Side-chain replacements in a minibinder against a HotDog ACOT-type domain

An aspartate sat beside a small nonpolar patch of glycine, leucine and alanine on one helix of the target, a HotDog ACOT-type domain-containing protein. The site extended from there across the edge of a β-sheet to a positively charged loop. All structures described here were modeled, so every effect on binding is a prediction and not a measurement.

Target sequence: MTPREQEILRRTELSETRVTKAVFPPTTNHHNTLFGGTALAWMDEVSFITATRFCRLPLVTVSTDRIDFNHPIPAGSIVELVGRVVKVGNTSLKVEVEVYLESMYADGREKAIHGLFSFVAIDDEKRPVPVLPGFPASQAA

Starting binder sequence: MTEREQELVSILYPILMYQRQIKNVLEIAESGRGDVFILKDAFKRHKKNQEDVLEQIEEFLSQ

The 63-residue binder formed two helices joined by a loop. The first ran from target His30 and Phe35, past Leu40 and Asp44, to Pro128. The second lay along target Val62 to Arg66 and also reached Lys94. At each step, replacements chosen by a script were made in the working design, the best binder up to that point.

Step 1 combined Met17Ile in the first helix with Gly34Ala in the loop, and predicted affinity rose. Methionine had rested against target Leu40, Asp44 and Thr64, whereas isoleucine settled on Leu40 and Ala41. Binder Pro14 also gained contact with target Gly37, and binder Tyr18 with target Leu40. Position 34 only grazed target Pro128 before and after. The shorter, branched isoleucine may have fitted the nonpolar patch better, although its effect was not isolated. Both replacements were kept.

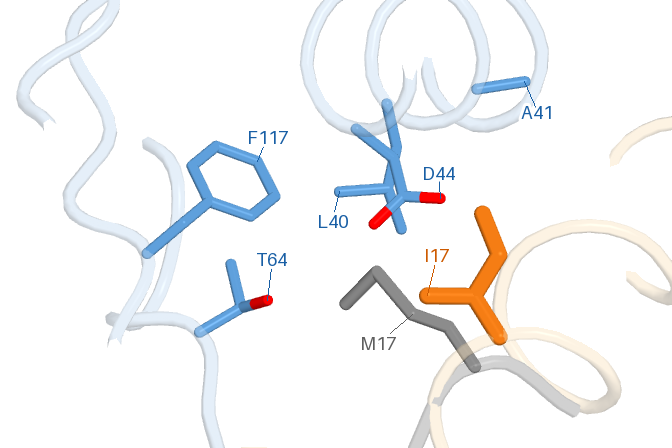
Met17Ile beside target Leu40, Ala41, Asp44 and Thr64, with the old side chain gray, the new one orange and target residues blue. These views use one predicted model apiece and draw its polar contacts as dashes; a bond that most other predictions lack is treated as absent in the text.

In step 2, Gln6Arg left predicted affinity essentially unchanged. Both side chains lay against target Phe35 from early in the first helix, suggesting that either could cover the ring with its methylene groups. Binder Glu3 picked up a contact with target Asn29, but the working design retained Gln6.

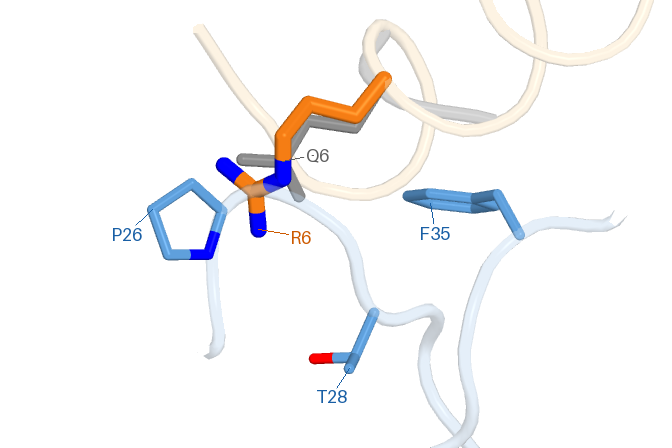
Gln6Arg near target Pro26, Thr28 and Phe35.

Step 3 paired Ser10Tyr with His46Met, and predicted affinity fell sharply. In the first helix, serine had only brushed target Phe35 and Gly37, while tyrosine leaned on Phe35 and hydrogen-bonded to the Pro26 backbone. In the second helix, histidine had hydrogen-bonded to the backbone of target Val62, and methionine found no lasting contact. Tyrosine may have been too bulky, or methionine poorly suited to the polar strand edge, but the two effects could not be separated. Both replacements were discarded.

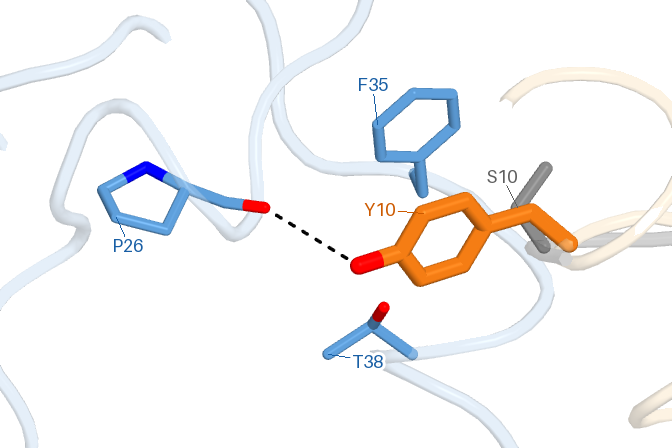
Ser10Tyr near target Pro26, Phe35 and Thr38.

With Glu27Asp in step 4, predicted affinity held steady. The shorter side chain, late in the first helix, preserved both the negative charge and the contact with target Lys126. Glu27 stayed.

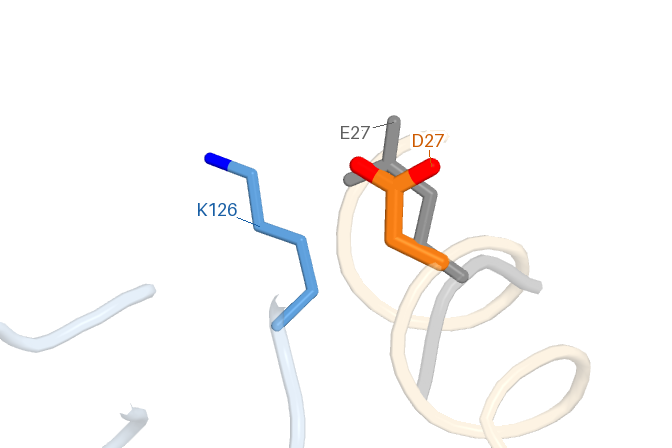
Glu27Asp beside target Lys126.

Step 5 introduced Ser10Ile and Arg45Ser, with little effect on predicted affinity. Isoleucine made fuller contact with target Phe35 than serine had, and binder Tyr13 regained contact with target Ala41. In the second helix, Arg45 had lain across target Ser63 and Asp65 and formed a salt bridge with the latter, whereas serine offered just a hydrogen bond to Asp65. Either the salt bridge mattered little or the changes offset each other. Neither was adopted.

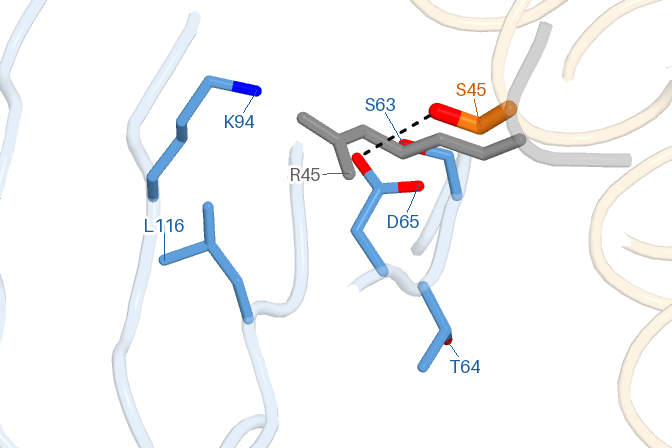
Arg45Ser near target Ser63, Thr64, Asp65 and Lys94.

Arg45Asn was made alone in step 6, and predicted affinity rose. Asparagine gave up the salt bridge to target Asp65, but hydrogen-bonded to Ser63 and fitted along Ser63, Thr64 and Asp65. A short, neutral amide probably matched this polar strand better than a long cation, which in the starting model had also been close to the like charge of target Lys94. Binder Ile38 lost contact with target Val120. Asn45 entered the working design.

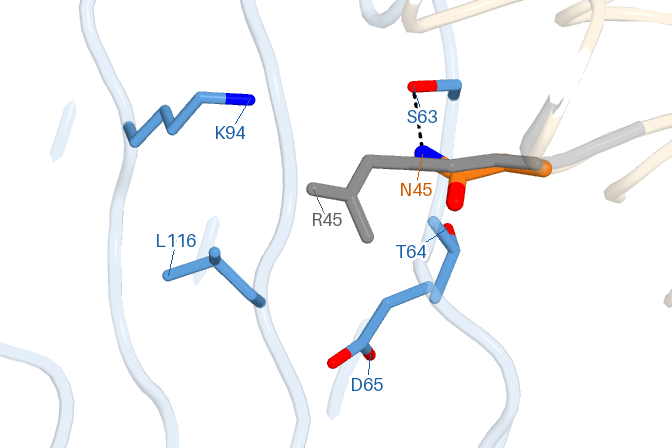
Arg45Asn near target Ser63, Thr64, Asp65 and Lys94.

Step 7 applied the reversions Ile17Met and Asn45Arg, and predicted affinity fell. Methionine kept target Leu40 but exchanged Ala41 and Asp44 for Thr64, while binder Pro14 and Tyr18 lost the contacts gained in step 1. Arginine recovered the salt bridge to target Asp65 at the expense of the hydrogen bond to Ser63. The result agreed with step 6, though it did not establish the share due to position 17. Ile17 and Asn45 remained.

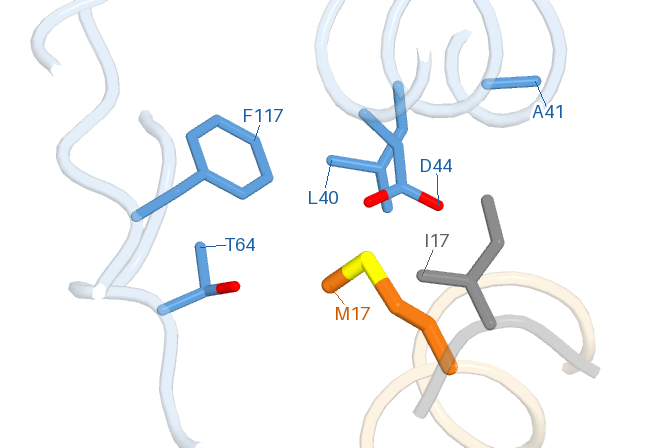
Ile17Met beside target Leu40, Ala41, Asp44 and Thr64.

After Ser10Asn and Lys48Leu in step 8, predicted affinity was about the same. Asparagine touched target Phe35, as serine did in the working design. In the second helix, leucine rested against target Arg66, which lysine had scarcely reached. Small rearrangements elsewhere, including a shift of binder Ser31 from target Arg127 to Pro128, brought no net benefit, and the pair was set aside.

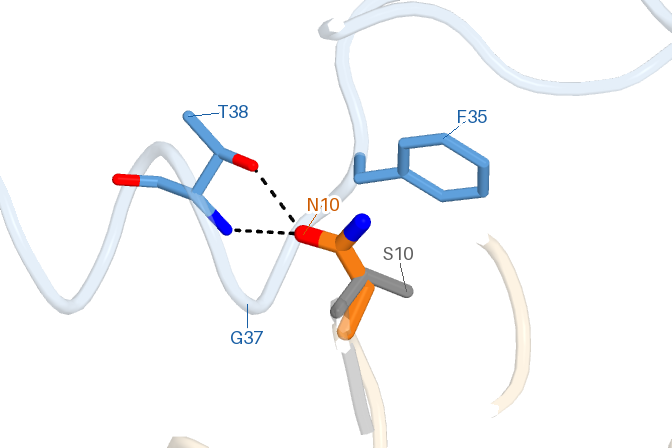
Ser10Asn near target Phe35, Gly37 and Thr38.

Step 9 brought together Glu7Phe, Gln21Glu and Glu27Lys in the first helix, and predicted affinity fell steeply. Phenylalanine lost the contact that Glu7 had made with target Phe35, and Lys27 moved against the similarly charged target Lys126. Gln21 had lain along target Thr61 to Ser63, hydrogen-bonding to the backbone and side chain of Thr64. Glutamate preserved those bonds but placed a negative charge near target Asp44. Repulsion in the middle of the interface was a plausible cause, despite a new salt bridge from binder Arg20 to that aspartate, but the other replacements may have contributed. None was kept.

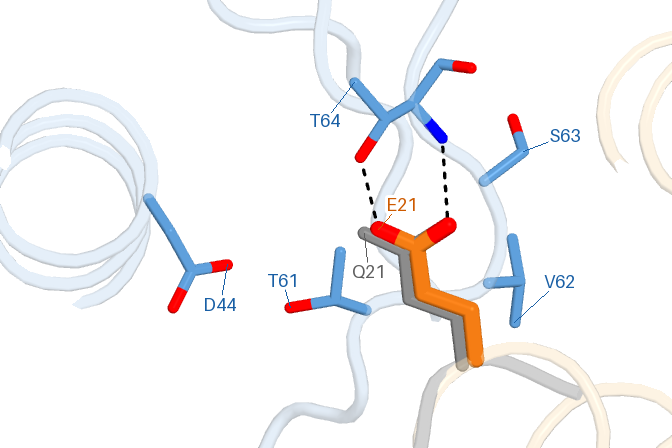
Gln21Glu with target Asp44 and Thr61 to Thr64.

In step 10, Gln6Ser and Asn24Pro made predicted affinity fall. Serine gave up the glutamine's contact with target Phe35 and only skimmed Asn29. Proline still touched target Val60 but lost the asparagine's hydrogen bond to the Thr61 backbone. Because proline also lacks the backbone NH that helps hold a helix together, it may have disturbed the first helix. Neither replacement was tested alone, and both were dropped.

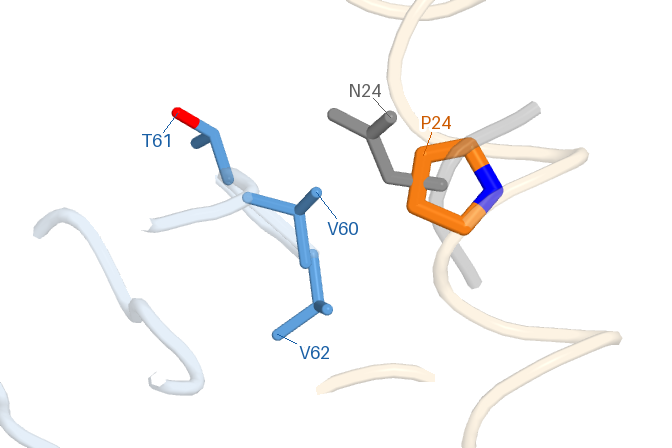
Asn24Pro beside target Val60, Thr61 and Val62.

Leu39Ile, in step 11, made no appreciable difference to predicted affinity. Neither side chain engaged the target consistently from this position in the second helix, and Leu39 was retained.

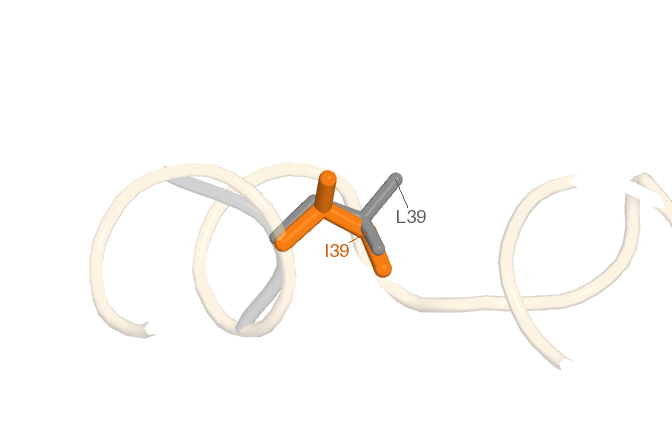
Leu39Ile, with no target residue near enough to be shown.

Step 12 combined Tyr13Thr, Pro14Ile and Ile38Thr, and predicted affinity rose. Tyr13 had touched target Ala41 in the working design, whereas threonine sat on Gly37. Ile14 covered target Gly36 in addition to Gly37 and Leu40, which proline had already reached. In the second helix, Thr38 loosened the contact with target Ser92. Farther away, binder Glu3 gained hydrogen bonds to target His30 and a contact with Asn29. Glycines leave a flat surface that a branched side chain can approach closely, and removing proline may also have steadied the first helix. These inferences could not assign the gain to one replacement, and all three were carried forward.

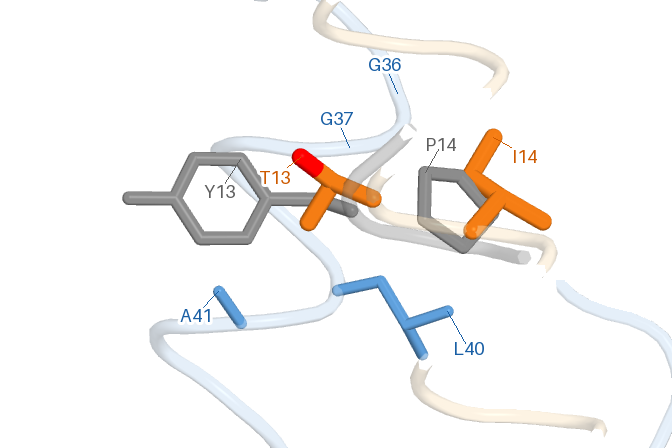
Pro14Ile and Tyr13Thr with target Gly36, Gly37, Leu40 and Ala41.

When step 13 introduced Arg33Met, Asp41Gly and Ala42Ile, predicted affinity fell. Methionine in the loop kept contact with target Arg127 while removing a like charge, and Ile42 pressed on target Val62, which alanine had hardly touched. Gly41, however, lost the salt bridge to target Lys94. That loss, or the flexibility of glycine within the second helix, could have explained the result, though crowding by Ile42 was not excluded. The set was rejected.

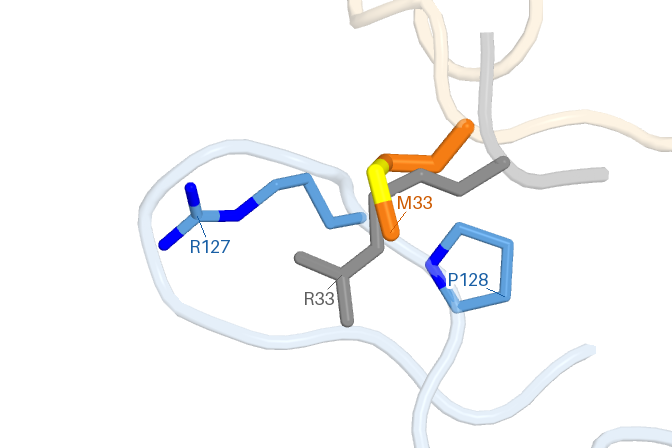
Arg33Met beside target Arg127 and Pro128.

Step 14 tested Gln6Arg, Arg33Leu and Lys48Glu, and predicted affinity stayed level. Gln6 by now hydrogen-bonded to the backbone of target Pro26, and arginine traded that bond for simple contact while remaining on Phe35. Leu33 touched target Arg127 without the former charge repulsion, and Glu48 reached target Arg66 where lysine had made no stable contact. The better charge matching produced no evident gain, so the working design stood.

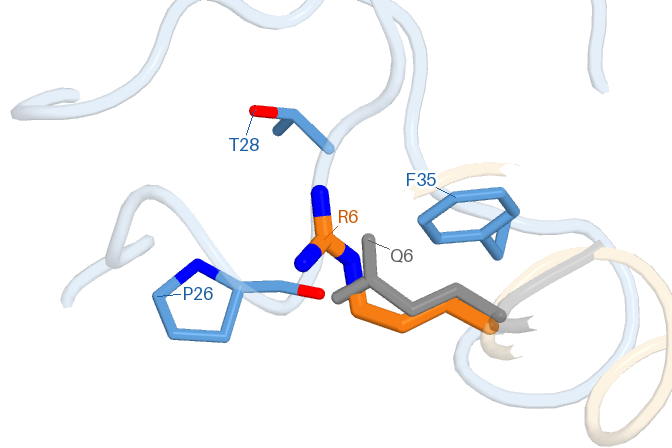
Gln6Arg with target Pro26, Thr28 and Phe35.

With Gln6Arg, Ser31Thr and His46Asn in step 15, predicted affinity scarcely moved. Arg6 behaved as before, and Thr31, at the end of the first helix, preserved the serine's contact with target Arg127. Asn46 lost the histidine's hydrogen bond to the backbone of target Val62, and binder Ser10 lost its bond to target Gly36. The Val62 bond therefore seemed dispensable here, suggesting that its loss alone did not explain step 3. Nothing was carried forward.

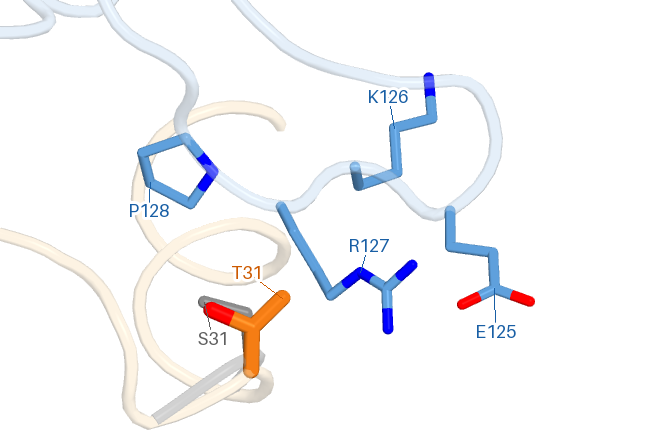
Ser31Thr near target Glu125, Lys126, Arg127 and Pro128.

Step 16 used only Gln6Arg and Arg33Leu, leaving predicted affinity much as it was. Arg6 again lay on target Pro26 and Phe35 without the backbone hydrogen bond, and Leu33 stayed against target Arg127. Unless the effects canceled, the repulsion at position 33 had cost little, perhaps because water screened it. The pair was not retained.

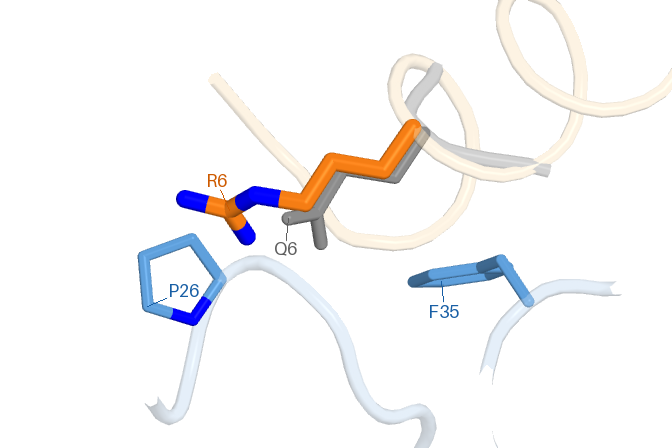
Gln6Arg beside target Pro26 and Phe35.

In step 17, Asp41Glu gave a similar predicted affinity to the working design. The salt bridge to target Lys94 survived the extra methylene group, as might be expected with a flexible lysine partner. Asp41 stayed.

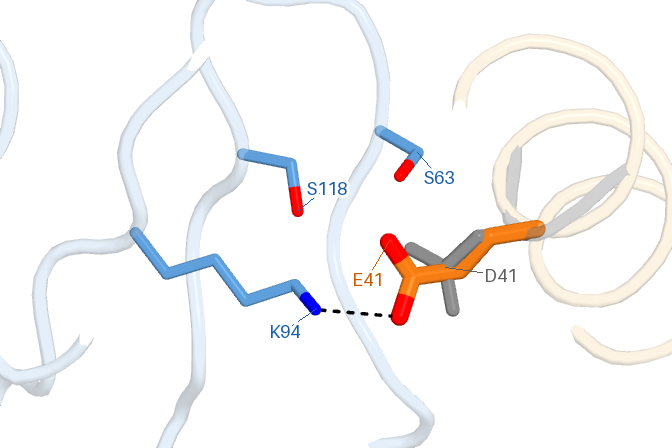
Asp41Glu near target Ser63, Lys94 and Ser118.

Step 18 grouped Ser31Thr, Arg33Leu and His46Asn, and predicted affinity showed no clear change. Positions 31 and 33 both remained against target Arg127. This time Asn46 kept the hydrogen bond to the backbone of target Val62, so asparagine could apparently stand in for histidine, if inconsistently. The working design was left alone.

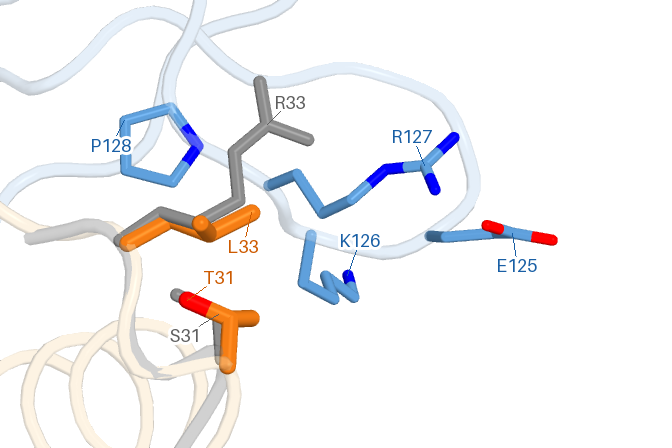
Ser31Thr and Arg33Leu near target Glu125 to Pro128.

After Phe37Asp in step 19, predicted affinity was effectively unaltered. The chemical change was large, but neither residue made lasting contact with the target from this part of the second helix. Phe37 was kept.

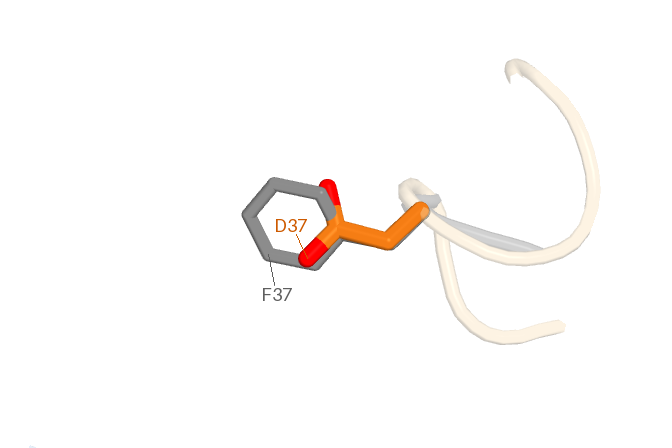
Phe37Asp, with no target residue within drawing distance.

The best design overall came from step 12 and carried Tyr13Thr, Pro14Ile, Met17Ile, Gly34Ala, Ile38Thr and Arg45Asn. Its predicted affinity was far above that of the starting binder, and its interface was modeled with confidence.

Final binder sequence: MTEREQELVSILTIILIYQRQIKNVLEIAESGRADVFTLKDAFKNHKKNQEDVLEQIEEFLSQ

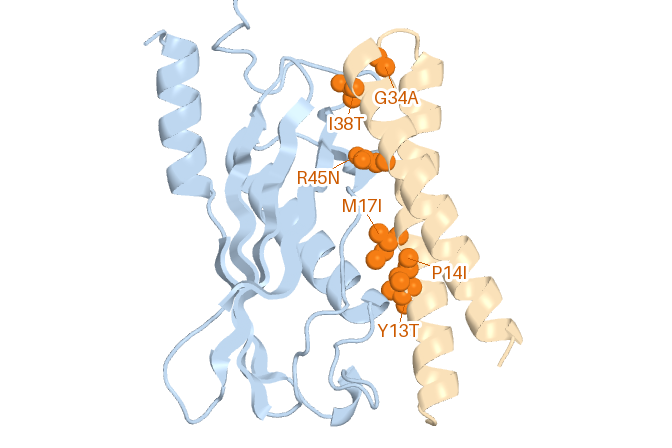
The whole final complex, with the target pale blue, the binder pale orange and side chains that differ from the start as orange spheres.

Taken together, the predictions favored compact, branched side chains over target Gly36, Gly37, Leu40 and Ala41, supplied by binder Thr13, Ile14 and Ile17, although each arrived with other replacements. Along target Thr61 to Thr64 they favored neutral hydrogen-bonding residues, namely binder Gln21, Asn24, Asn45, His46 and Asn49. The preference for asparagine over arginine at position 45 was the only gain traced to a single replacement. Around this center, binder Glu3, Gln6 and Ser10 engaged the region of target His30 and Phe35, an acid of either length at position 41 paired with target Lys94, and binder Asp52 paired with target Arg66.

Binder positions 31, 33, 37, 39 and 48 tolerated change without a predicted benefit. The features to avoid, each inferred from combined replacements, were a negative charge at position 21 near target Asp44, proline at 24, glycine in place of the acid at 41, and a bulky aromatic at 10 together with a nonpolar side chain at 46.